The target is a DUF6894 domain-containing protein from Bradyrhizobium, and the sequence used here may cover just one domain of it. Its binding site combines a helical face with neighboring strands and a loop, where many acidic side chains lie among nonpolar ones.

Target sequence: MTAKDAATPRYYFDLRDDTGVALDEEGLELSGPRAVQAEAAKSVADMARDAVLSAPLTGGRQEMAIDVRDAGGPVMQVTFCFEIESFTSRSHSRDH

The binder is a nanobody, which starts from this sequence: EVQLLESGGGEVQPGGSLRLSCAASGFRFRKHDMSWYRQAPGKQREWVSIIGLYGYAIYAESVKGRFTISRDNAKNTLYLQMSSLRAEDTAVYYCARHRRGADIYDPGVDIDYWGQGTLVTVKP

Predicted complex (target, then binder):
């Protein structure tokens, strides 16, 4: 038995958005809760950047998350929500 | 087992078009950013294009406006539509998977699998 095989838990980072859940079947071996949190944060940031850049300039609220689990079940969830609002139609003024 | 299999390469006249495909298997395709690279004889492998999970795409300046990357998550397939081909586009084209959990602040380590490549030859 090597130390690698015995010591390093495997965590799975499932992608959740409005279309459903994409399960992570590969996982990553990570050494502790701070490494898990850092990985989830990086995954959310990459996903969020692409989602915002791909969104229409005027769209509704969108929500997405990374659901982290290990062999014992859920560990954490990191969620990102955004909405893009365009102000290029400034001819609409408030009635007062 | 992660596999990436490119196809669609061949010989084409200058100004012509080709469509490359990369069939992915052994992993959840939807969860990964995907890219195309190319390597001309005697040169280093160079980045061509990347596409994100939701379809945002970025291109190398040398191919911008001529190449279009796309993906079909239902078919687990990455595409590269190439048009207005030139002699300098002659290369072996590789499909690449970007790893989840890679440190995006260290850009030298974010690809974890490469395909075998498909040869594109643009005739003189």

Nothing here is measured: all structures and effects on binding come from computational prediction. Residues are numbered sequentially along each chain, not by an antibody scheme, and CDR1, CDR2 and CDR3 are the nanobody's binding loops. Each mutant is compared with the parent, meaning the best design so far, and its change is carried forward only if it improves on that parent.

Q: In the binder's CDR2, Y54 hydrogen-bonds to target D17, lies against D17, M47, D50 and A51, and makes backbone hydrogen bonds to D50 and S54. What is the effect of Y to E at position 54?

A: Predicted affinity decreases, and the mutant has no reliable placement on the target. Glutamate removes the ring and brings negative charge toward target D17 and D50, which probably repel it.

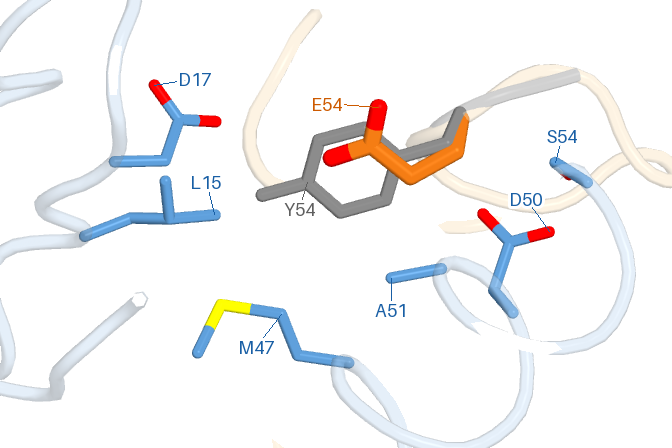
Y to E at position 54 near target D17, M47 and D50, with the old side chain in gray, the new one in orange and target residues in blue. Only one of the repeated predictions is pictured each time, with dashes for its possible hydrogen bonds; the text counts only contacts that most of the models share.

Q: R100 in CDR3 rests on target F13 and forms a salt bridge with target D24. How does R to N at position 100 fare?

A: This mutant is predicted to bind worse, and its binding geometry is uncertain. Short, neutral asparagine cannot form the salt bridge and likely covers less of the target's aromatic ring.

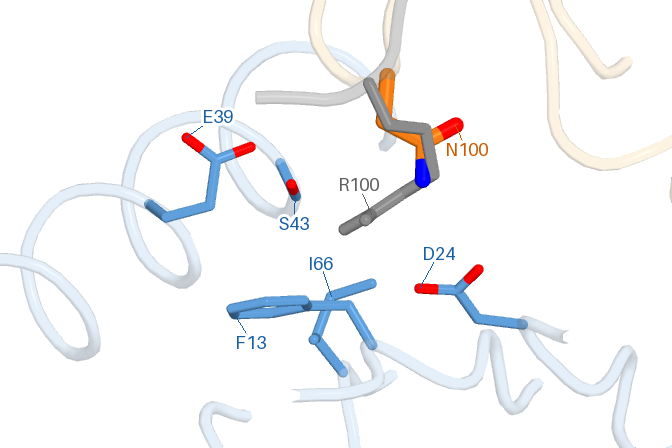
R to N at position 100, with target F13, D24 and E39.

Q: Y105 in CDR3 has no consistent contact with the target. What follows from Y to F at position 105?

A: Predicted affinity increases, and this mutant becomes the parent. F105 settles against R49 and L53 of the target helix, while binder R30 loses a hydrogen bond to target T19. Without the hydroxyl, the ring may sit more easily against leucine and the hydrocarbon part of arginine.

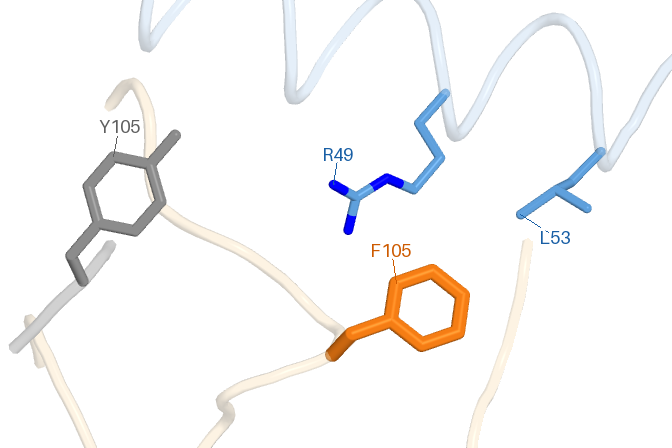
Y to F at position 105, beside target R49 and L53.

Q: The binder's own L53, in CDR2, contacts target M47 and makes a backbone hydrogen bond to target D50. What does L to S at position 53 do?

A: The change is predicted to be very damaging, and no dependable complex emerges. Serine retains the backbone group, so the likelier problem is a small polar side chain in a place that suits a nonpolar one.

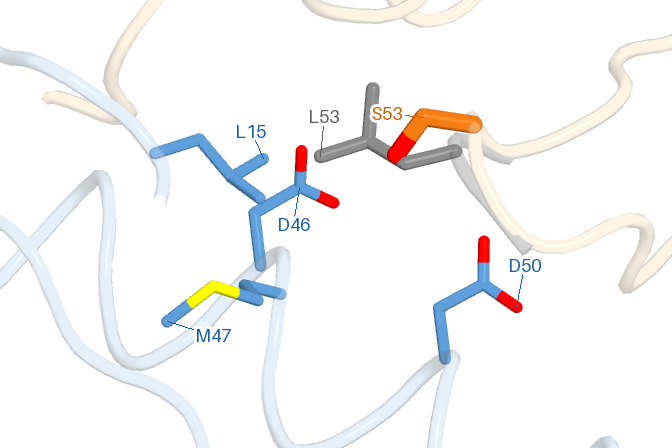
L to S at binder position 53, with target L15, M47 and D50.

Q: H32 in CDR1 only grazes target E26. What happens with H to Y at position 32?

A: Predicted affinity is about the same, so the parent keeps histidine. Y32 hydrogen-bonds to target E26, and binder R30 regains its bond to target T19. However, binder L53 loses contact with target M47, and binder D103 comes near the similarly charged target D46. These gains and losses may cancel.

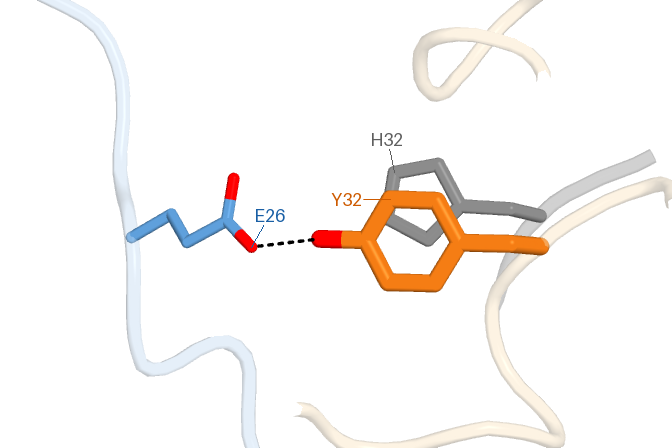
H to Y at position 32, next to target E26.

Q: F27 in CDR1 also makes only slight contact with target E26. How does F to I at position 27 compare with the parent?

A: It is predicted to bind much worse, with no well-defined position on the target. Direct contacts do not explain this. The ring may support the shape of CDR1 in a way that branched isoleucine cannot.

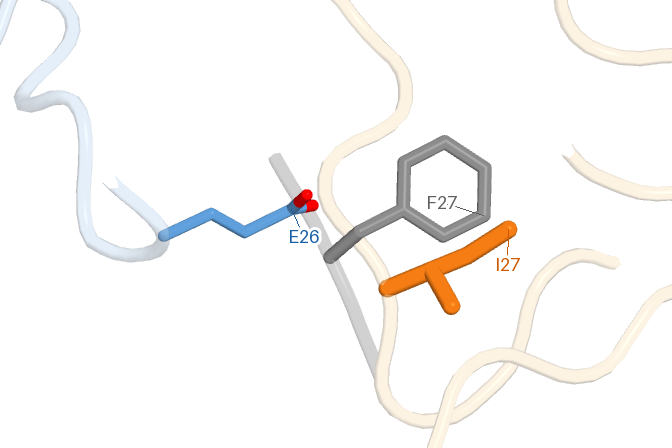
F to I at position 27, shown with target E26.

Q: Y56 in CDR2 leans on target L53, while its backbone hydrogen-bonds to target D50 and S54. What comes of Y to M at position 56?

A: Predicted affinity decreases sharply, and the new contacts cannot be assigned with confidence. Methionine is nonpolar but flexible, and may be a poor substitute for a flat, rigid ring against the helix.

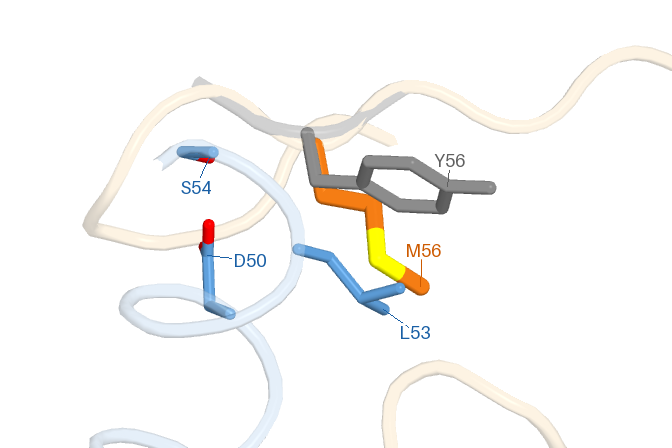
Y to M at position 56, with target D50, L53 and S54.

Q: What about Y to S at position 56, replacing the same ring on target L53 with a small polar side chain?

A: This too is predicted to be highly damaging, leaving the binding mode unresolved. Neither a hydroxyl nor a nonpolar chain alone replaces tyrosine, which suggests that the ring matters, perhaps by steadying the backbone for its hydrogen bonds.

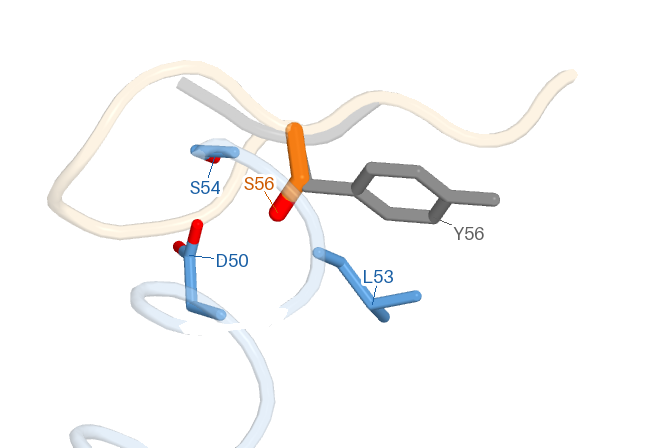
Y to S at position 56, with target D50, L53 and S54.

Q: G55 in CDR2 lightly brushes target D50 and S54. What is the result of G to F at position 55?

A: The mutant is predicted to bind far worse and finds no convincing fit. There may be no room for a ring so near the helix, or the loop may need a backbone bend that glycine adopts most easily.

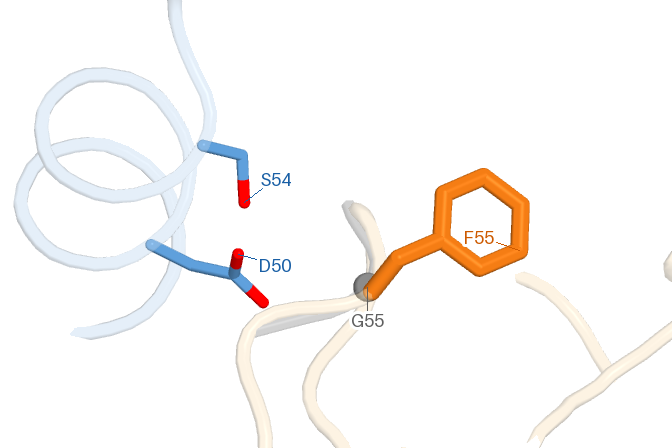
G to F at position 55, near target D50 and S54.

Q: In the current parent, Y54 hydrogen-bonds to target D17, touches M47, D50 and A51, and keeps its backbone bonds to the helix. How does Y to F at position 54 fare?

A: Predicted affinity decreases greatly, and the complex is no longer confidently modelled. Only the hydroxyl is removed, which points to its bond with target D17 as important. The same substitution helps at binder position 105, where the hydroxyl has no steady partner on the target.

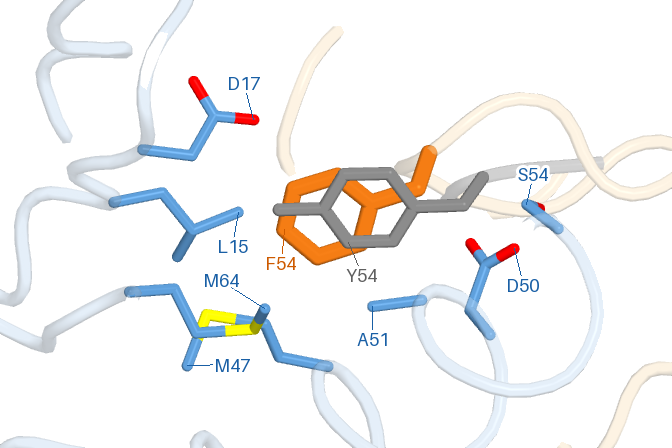
Y to F at position 54, among target D17, M47, D50 and A51.

Q: R97 in CDR3 forms a salt bridge with target E26. What does R to H at position 97 do?

A: A large decrease in predicted affinity follows, with no trustworthy binding arrangement. Histidine is shorter and mostly uncharged at neutral pH, so it probably cannot maintain the charge pair.

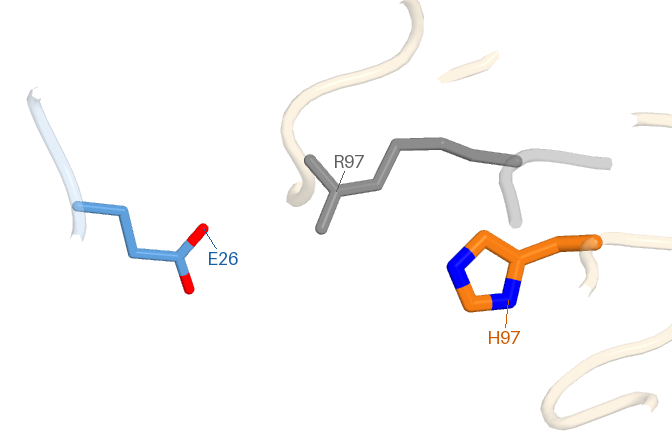
R to H at position 97, beside target E26.

Q: Binder L53 lies against target M47, with its backbone bonded to target D50. What happens with L to Q at position 53?

A: The mutant is predicted to bind much worse, and its placement is uncertain. Glutamine is nearer to leucine in size than serine is, so polarity seems the more likely shared drawback.

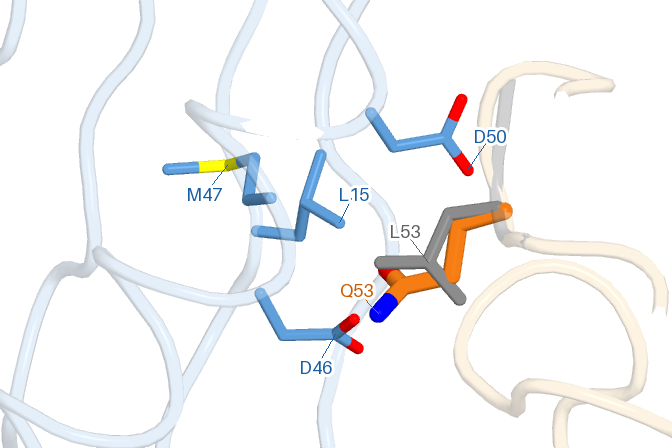
L to Q at binder position 53, with target L15, M47 and D50.

Q: Binder Y54 spans target D17 and the helix around M47 and A51. What is the effect of Y to L at position 54?

A: It is predicted to be severely damaging, and no clear interface can be described. Leucine offers nonpolar bulk but, like glutamate and phenylalanine, lacks tyrosine's hydroxyl. The position appears to need a ring that carries a hydrogen-bond donor to target D17.

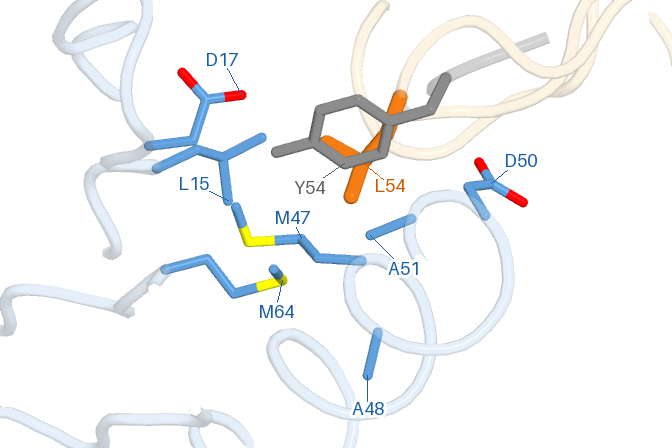
Y to L at position 54, among target D17, M47, A51 and M64.

Q: R28 in CDR1 lies along target L23 and E25 and forms a salt bridge with the latter. What follows from R to T at position 28?

A: The change is predicted to be advantageous and joins F105 in the parent. T28 contacts target A22 and hydrogen-bonds to the backbone of target L23, while binder R30 recovers its bond to target T19. A compact polar residue may fit this loop closely enough to outweigh the lost salt bridge.

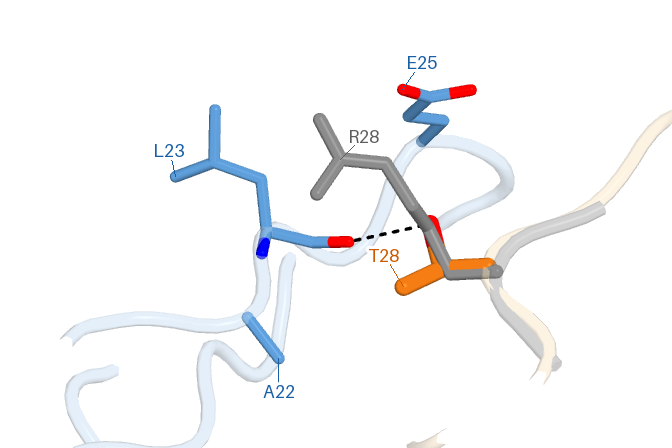
R to T at position 28, with target A22, L23 and E25.

Q: G101 in CDR3 makes only glancing contact with target K42, S43 and D46. How does G to F at position 101 fare?

A: It is predicted to be tolerated, with no clear gain, and glycine stays. F101 meets target F13 and S43, and binder Y54 reaches target M64. Binder R100 loses a salt bridge to target E39, and binder D103 replaces D33 as the acidic neighbor of target D46. The added packing may simply offset the lost charge pair.

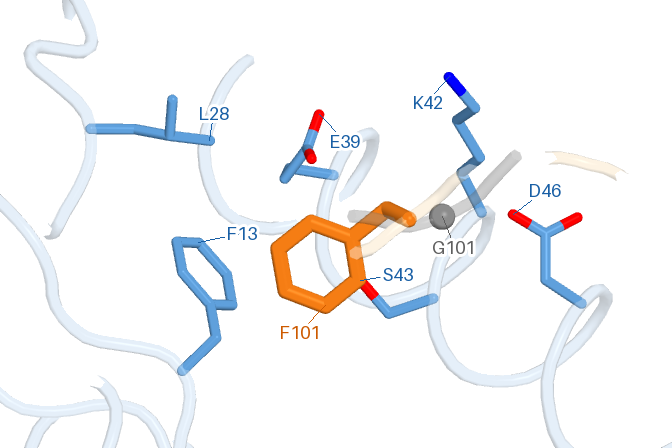
G to F at position 101, near target F13, K42, S43 and D46.

Q: Binder L53 still touches target M47 and bonds through its backbone to target D50. What comes of L to P at position 53?

A: Predicted affinity is essentially unchanged, and the parent retains leucine. P53 rests against target M47 and D50. Binder G55 gains a backbone hydrogen bond to target D50, binder Y54 adds packing against target D17, and binder D33 is no longer close to target D50. Since proline is tolerated and serine and glutamine are not, nonpolar character seems to matter more than exact shape.

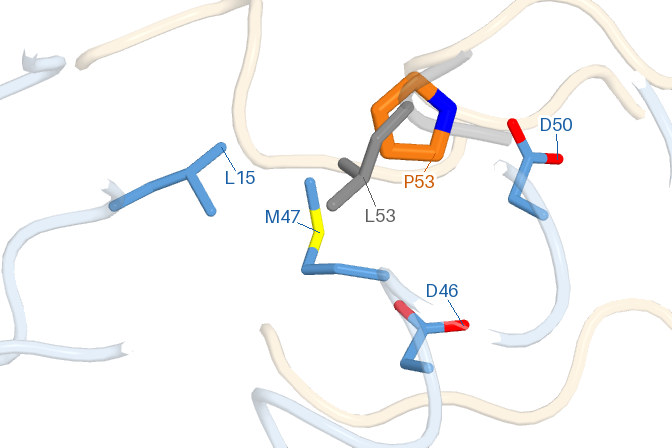
L to P at binder position 53, with target L15, M47 and D50.

Q: K31 in CDR1 hydrogen-bonds to the backbone of target F13 and lies against target A22 and D24. What does K to L at position 31 do?

A: Predicted affinity increases greatly, and L31 enters the parent alongside T28 and F105. Leucine keeps the contacts with target A22 and D24 and adds target L15. Binder Y54 gains packing against target D17 and M64, and binder G55 a backbone bond to target D50. Meanwhile, binder R30 loses its bond to target T19, and binder L53 its contact with target M47. Covering a nonpolar patch with leucine probably costs less than drawing a charged lysine out of water, even on an acidic target.

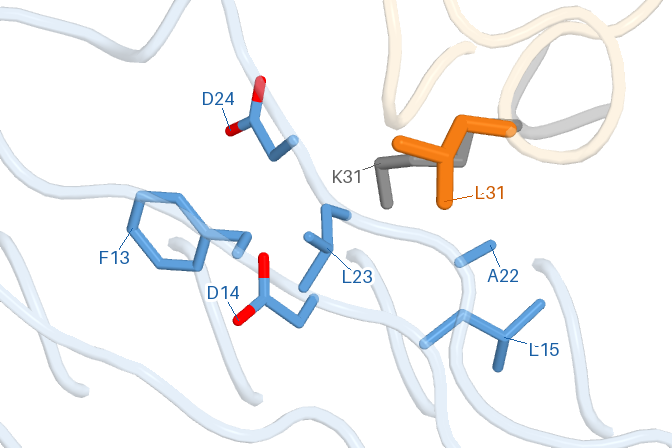
K to L at position 31, among target F13, L15, A22 and D24.

Q: Binder F105 sits against target R49 and L53. What is the result of F to V at position 105?

A: This mutant is predicted to bind worse, so phenylalanine stays. V105 makes no lasting target contact, probably because it is too short. Binder R99 and R100 also lose their salt bridges to target E39, although R100 gains a bond to the backbone of target F13 and R99 is no longer near the positive target K42. The ring may therefore help position the rest of CDR3.

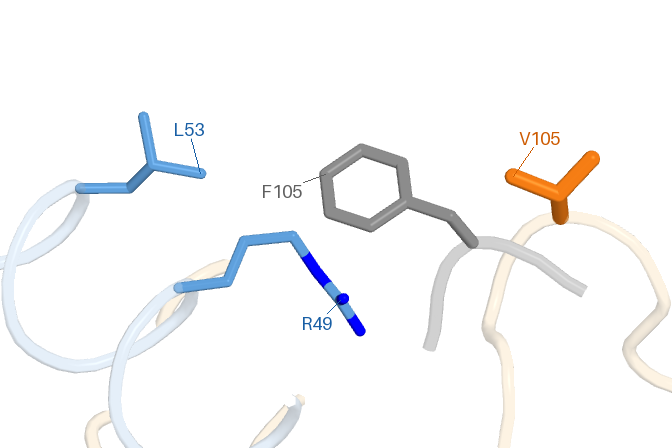
F to V at position 105, beside target R49 and L53.

The best design overall combines Y to F at position 105, R to T at position 28 and K to L at position 31. It is predicted to bind far better than the start, and its interface is modelled with confidence.

Final sequence: EVQLLESGGGEVQPGGSLRLSCAASGFTFRLHDMSWYRQAPGKQREWVSIIGLYGYAIYAESVKGRFTISRDNAKNTLYLQMSSLRAEDTAVYYCARHRRGADIFDPGVDIDYWGQGTLVTVKP

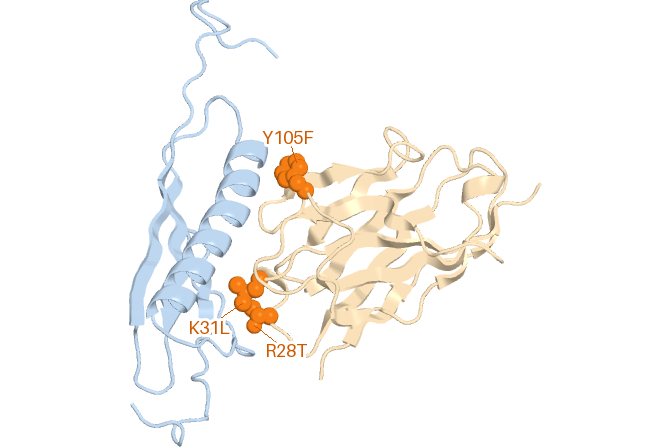
The whole final complex, with the target in pale blue, the binder in pale orange and the side chains that differ from the start as orange spheres.

Against this target, the predictions favor a CDR2 that lays its backbone along target D50 and S54. That loop does best with tyrosine at position 54 to reach target D17, glycine at 55 and tyrosine at 56 to cover target L53. Binder position 53 suits nonpolar leucine or proline, although its contact with target M47 is absent from the best design and cannot be the whole explanation.

In CDR1, the predictions favor compact, polar threonine at position 28 against the target loop, nonpolar leucine at 31 against target L15 and A22, and a retained phenylalanine at 27. In CDR3, they favor arginines at 97 and 100 for target E26 and D24, and phenylalanine at 105 to reach target R49 and L53.

The changes predicted to weaken binding, and so to avoid, are polar residues at binder position 53, loss of the hydroxyl at 54, bulk at 55, shorter neutral replacements at 97 and 100, and removal of the rings at 27, 56 and 105. Larger rings at 32 and 101 add contacts but bring no clear predicted benefit.